The target was a MoaD/ThiS family protein from Micrococcales.

Target sequence: MAMLIRYFAAASAATGIEEETLELERELTLGQLESLLGERHPGDAGSANRSTAGSGGPSGRIGGRRALSDVLTRCSFLRNGAATTDRSTVLAPTDSIDVLPPFAGG

Starting minibinder: PPEYAYSEEAYDRLLRRQGFDFERDGERTYRFVERFRRKYGISKELARLFRYALYLLKMGIISEEDFERSGLSPEEQELLRRAWREFKAQ

The two are predicted to dock like this:
Amino acid sequence: MAMLIRYFAAASAATGIEEETLELERELTLGQLESLLGERHPGDAGSANRSTAGSGGPSGRIGGRRALSDVLTRCSFLRNGAATTDRSTVLAPTDSIDVLPPFAGG
Amino acid sequence: PPEYAYSEEAYDRLLRRQGFDFERDGERTYRFVERFRRKYGISKELARLFRYALYLLKMGIISEEDFERSGLSPEEQELLRRAWREFKAQ
Repeated sequence: MAMLIRYFAAASAATGIEEETLELERELTLGQLESLLGERHPGDAGSANRSTAGSGGPSGRIGGRRALSDVLTRCSFLRNGAATTDRSTVLAPTDSIDVLPPFAGG
Repeated sequence: PPEYAYSEEAYDRLLRRQGFDFERDGERTYRFVERFRRKYGISKELARLFRYALYLLKMGIISEEDFERSGLSPEEQELLRRAWREFKAQ
């Protein structure tokens, strides 16, 4: 069964994609989903990759992706189009989730 | 650099999926925001952001509780609260 995740604004920038499907066997809470998505999209924070050295950056942070977990701390969510704020809310494996960072880019 | 942010296309797709009628309700909201912008002297950039915020508020996608997390300054939050109040009153 597959959950559809749509990323907006800073969340899309952090993941590099506008949407993905997540293969799930059973329901999970919104809080568990946040943890799972953060693990899938760690950004460049956990990488010592020298790819930015080729671009001339001195610290290696230039052009790096933010960790999605950092972005998610300020996001709101839609579950099948309905606003969902309670992190203990149980999600079905076939739900659609919209990840909405602050609309002012904050 | 993190790349930003505000994608009108992504929000347009969301609003259409939620049933927003751009031909009717979008135009009404756009005209309201233009009057509001001129009345209170806010920038075109902020007015465009308010327009999308009003779309989202009208559809119930966000609420006033979201303003503190919005990335707006306290002054901008108060202006948006005023815009929403005036929009609902028309």

All structures and effects on binding described here were computed, not measured in an experiment.

The first variant made two swaps in the binder, L14K+L49A. L14, on helix 1, had rested against target F8, L78 and L100, and L49, on helix 3, against target F103 and A104. Predicted affinity was lower, so the starting design remained the parent. The complex could not be modelled reliably. A charge in a hydrophobic patch and a shortened leucine could each have hurt.

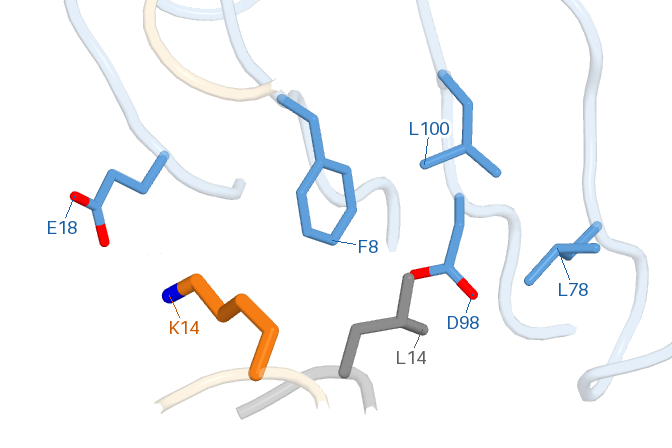
L14K on the parent's pose near target F8, L78 and L100, with the old side chain gray, the new one orange and target residues blue. These views use one predicted model apiece and draw its polar contacts as dashes; the text counts only contacts that most of the models share.

Q18S shortened a helix 1 glutamine that had hydrogen-bonded to the backbone of target G81. Predicted affinity rose, and this variant became the parent. The serine only grazed target L78 and G81, but the binder shifted: its Y4 now met target A10, while its Y6 lay against target F8 and hydrogen-bonded to the P101 backbone. The smaller residue may have let the binder settle into a better overall fit.

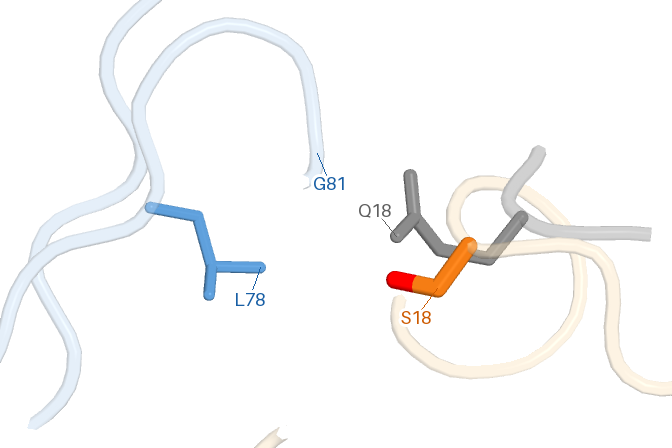
Q18S beside target L78 and G81.

A53V enlarged a helix 3 alanine that touched target F103. The result was far lower predicted affinity and no dependable binding geometry. There was probably no room for two more methyl groups beside the ring, and valine also suits helices less well. Alanine stayed.

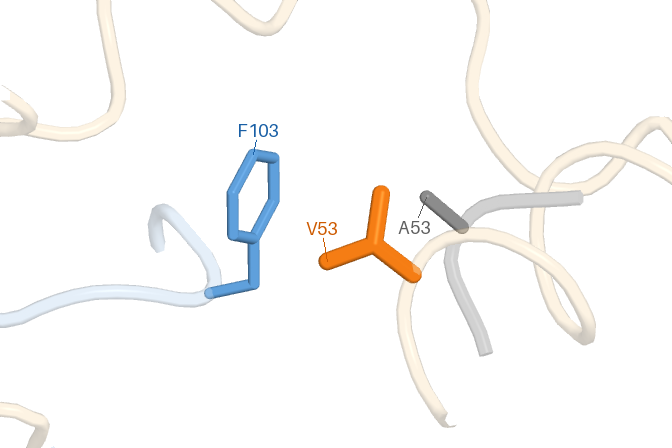
A53V next to target F103.

On helix 2, E23G removed a side chain that had no lasting contact with the target. Predicted affinity fell sharply, and the swap was dropped. The binder's placement became uncertain, which the contacts did not explain. Glycine's flexibility may have destabilized the helix.

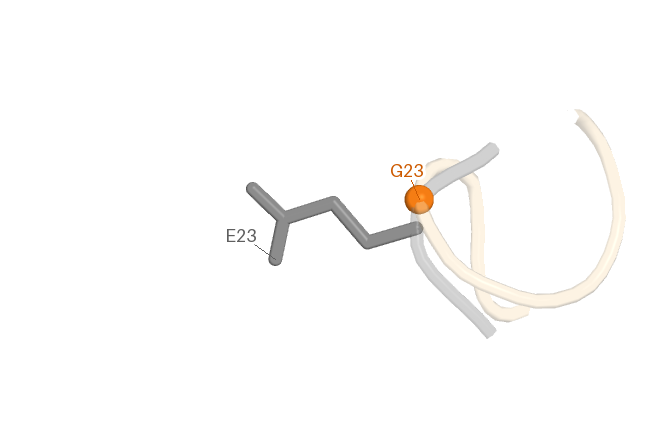
E23G on the parent's pose, with no target residue near enough to draw.

S70Y changed a loop serine that touched target F103 and formed backbone-to-backbone hydrogen bonds with the target's tail, A104, G105 and G106. This variant had much lower predicted affinity and was discarded. No trustworthy complex emerged. Although those bonds used the main chain, a bulky ring could have kept the two backbones apart.

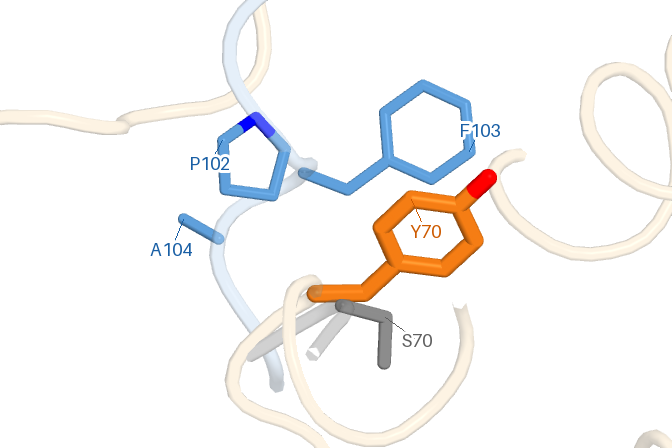
S70Y with target P102, F103 and A104.

E3D+I62F altered two binder loop residues: E3 had no consistent partner, and I62 leaned on target F103. Predicted affinity was lower, so neither swap was kept. D3 still found no partner, while F62 reached target L100 as well as F103, and binder L49 gained contact with F103. However, binder Y4 lost target A10, and binder S70 lost its backbone bond to target A104. The larger ring may have added local packing at the expense of fit elsewhere, though it was not tried alone.

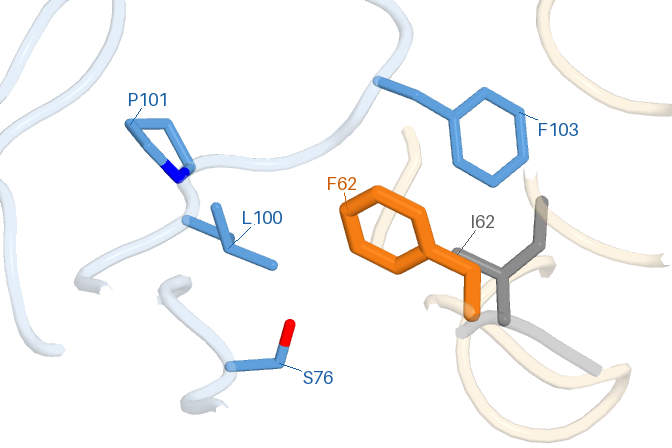
I62F among target S76, L100, P101 and F103.

Next came Y6W+L49I. The binder's loop residue Y6 had contacted target F8, A9, P101 and F103 and hydrogen-bonded to the P101 backbone, while L49 touched target A104. Predicted affinity dropped steeply, and the parent stood. With no reliable structure, the cause was unclear: tryptophan is larger and lacks tyrosine's hydroxyl, and isoleucine branches closer to the helix backbone than leucine.

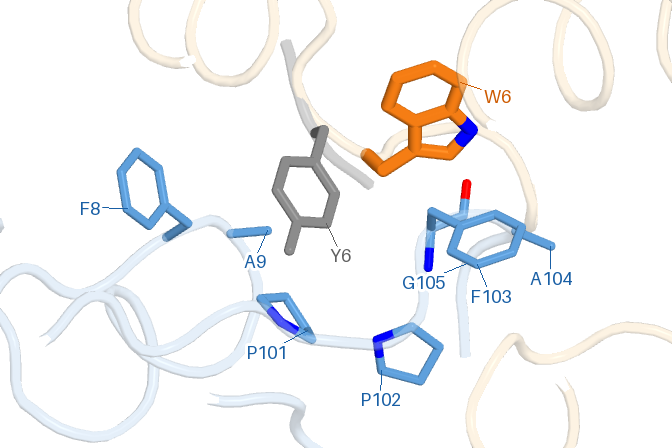
Y6W near target F8, A9 and P101 through G105.

I62Y put a tyrosine in place of the loop isoleucine against target F103. It gave far lower predicted affinity and was set aside. Unlike the variant containing F62, it could not be placed with confidence, suggesting that a hydroxyl added a further penalty in this snug, nonpolar spot.

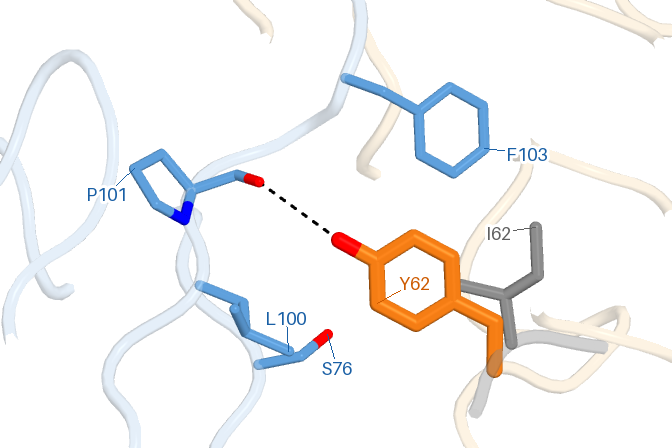
I62Y among target S76, L100, P101 and F103.

Y6R+F67Q replaced two aromatic loop residues of the binder. Both had touched target F103, and Y6 also met target F8, A9 and P101. Predicted affinity was much lower, so both rings stayed. The model found no convincing arrangement, plausibly because flexible polar side chains covered these nonpolar residues poorly.

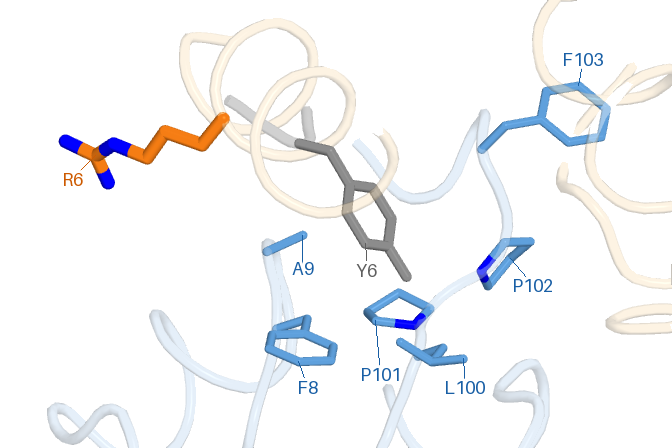
Y6R near target F8, A9, P101 and F103.

L72K put a lysine where a loop leucine had lain against target F103 and A104. A large fall in predicted affinity ruled it out. The binding mode was left unresolved, but burying a charge beside a phenyl ring, with no acidic partner, was a likely cost.

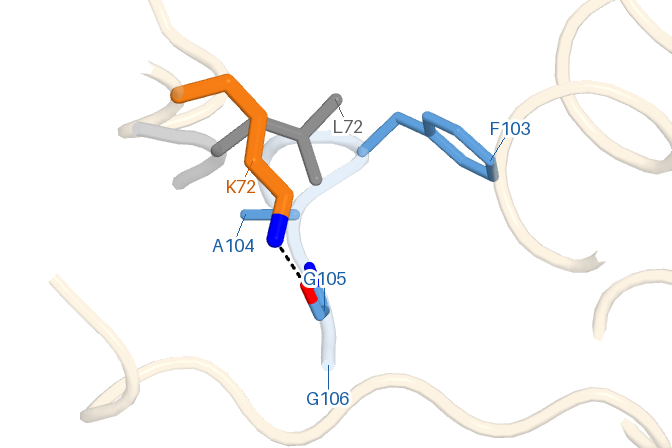
L72K beside target F103, A104, G105 and G106.

Y6E+I62A changed the binder tyrosine spanning target F8, A9, P101 and F103, along with the isoleucine against F103. Predicted affinity came out far below the parent's, and the pair was rejected. No well-defined complex was predicted. Both swaps removed hydrophobic surface, so either might have been responsible.

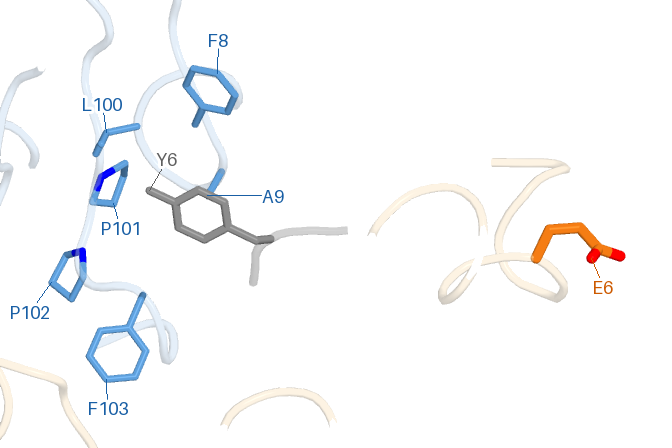
Y6E on the parent's pose near target F8, A9, P101 and F103.

In F20P+A53Q, the binder's loop residue F20 had no regular target contact, whereas A53 sat against target F103. Predicted affinity was far lower, leaving the parent unchanged. The docking was too uncertain to interpret. Glutamine may have crowded position 53, as suspected for valine, or proline may have distorted the loop.

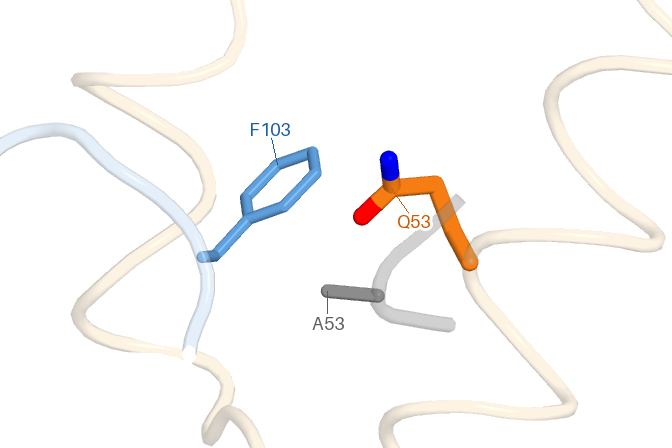
A53Q next to target F103.

E3D+L49A shortened both binder E3, which had no steady partner, and L49, which touched target A104. This lowered predicted affinity greatly and was not carried forward. No credible pose remained. Since E3D+I62F had kept one, losing the leucine's packing seemed the likelier cause, though no variant isolated it.

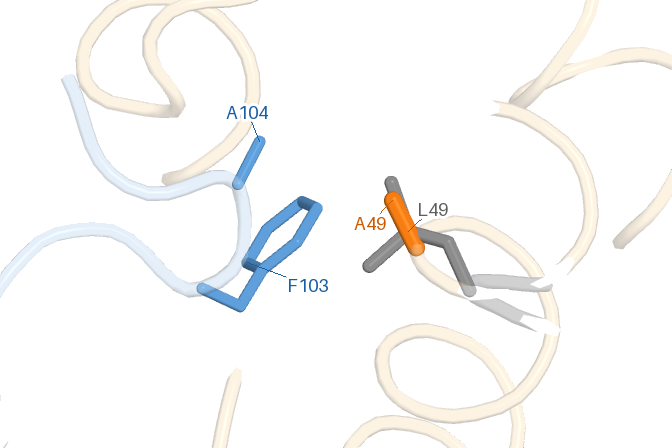
L49A beside target F103 and A104.

F67R+R69K changed one binder loop twice. F67 had pressed against target F103, while R69 only brushed target R74, P102 and G106. Predicted affinity fell a long way, and both swaps were dropped. The new contacts could not be trusted, but trading a ring for a charge looked more disruptive than exchanging two basic residues.

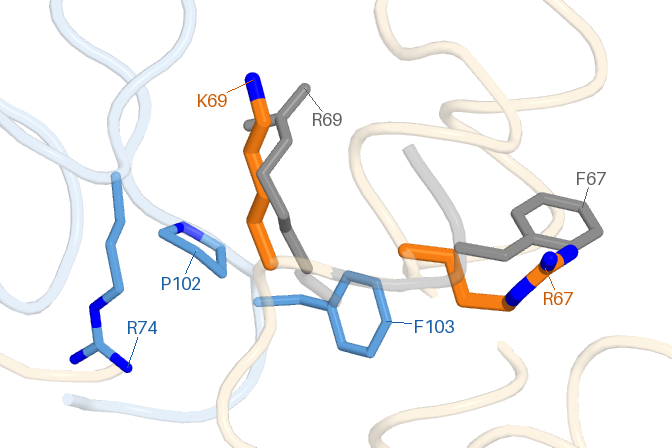
F67R and R69K with target R74, P102 and F103.

E8D+A10D placed two aspartates in binder helix 1, where E8 had no persistent target contact and A10 just skimmed target F8. Predicted affinity was far higher, making this the new parent. D8 remained without a partner, but D10 nestled against target A9 and hydrogen-bonded to its backbone. Binder E3 gained a salt bridge with target R66, and binder Y4 reached target V71 and R74, although Y6 lost target F8. A short carboxylate suits an exposed backbone NH, so D10 may have anchored this end of the binder, but a contribution from D8 could not be excluded.

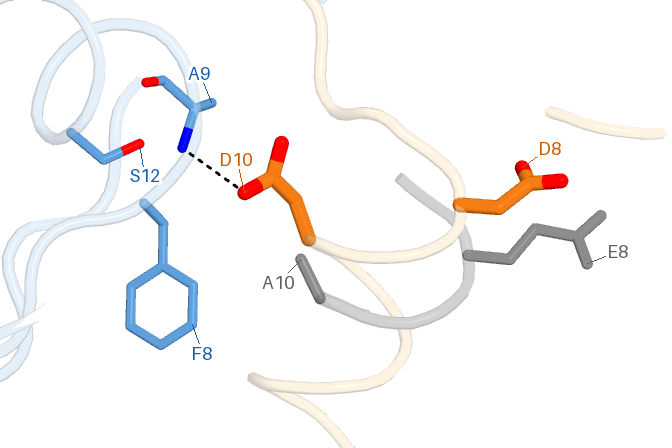
E8D and A10D with target F8, A9 and S12.

D10A+R69D removed the aspartate bonded to target A9 and reversed the charge of binder R69, which lightly touched target T73, R74, P102 and G106. Predicted affinity was much lower, and the parent was retained. Neither new residue held a target contact. The binder shifted, its E3 lost target R66, and its Y4 lost target V71 and R74. Those gains vanished with D8 still present, which supported an anchoring role for D10, though R69D could also have done harm.

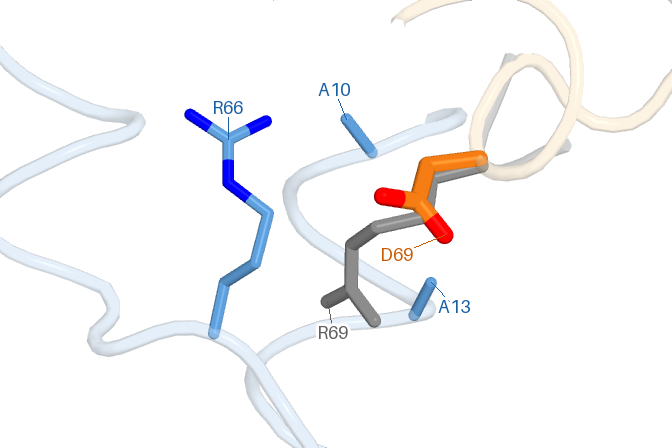
R69D with target A10, A13 and R66, the old binder laid onto the new pose.

The best design overall carried E8D+A10D+Q18S, with far higher predicted affinity than the start and a confidently modelled interface.

Final sequence: PPEYAYSDEDYDRLLRRSGFDFERDGERTYRFVERFRRKYGISKELARLFRYALYLLKMGIISEEDFERSGLSPEEQELLRRAWREFKAQ

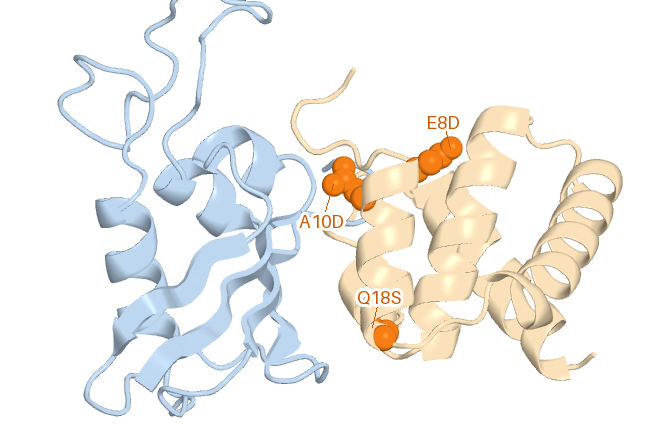
The whole final complex, with the target pale blue, the binder pale orange and the E8D, A10D and Q18S side chains as orange spheres.

For this target, the predictions favored a close, mostly hydrophobic pocket around target F103, lined by binder Y6, A53, I62, F67, L72 and L80, with L49 against target A104. Position 53 did best small, 62 as isoleucine and 72 nonpolar. Position 70 did best as a compact serine whose backbone paired with the target's tail.

Along helix 1, they favored serine over glutamine at 18 and, on evidence from paired swaps, an aspartate at 10 to meet the backbone of target A9. In the best model, binder L14 covered target F8 and L100, and binder Y4 lay against target V71 and R74. Binder E3, R13 and R17 formed salt bridges with target R66, E18 and D98, respectively, though R13 and R17 were never varied.

The predictions argued against extra bulk or charge around target F103, against stripping hydrophobic side chains from that pocket, and against glycine at helical position 23, even though it lay away from the interface.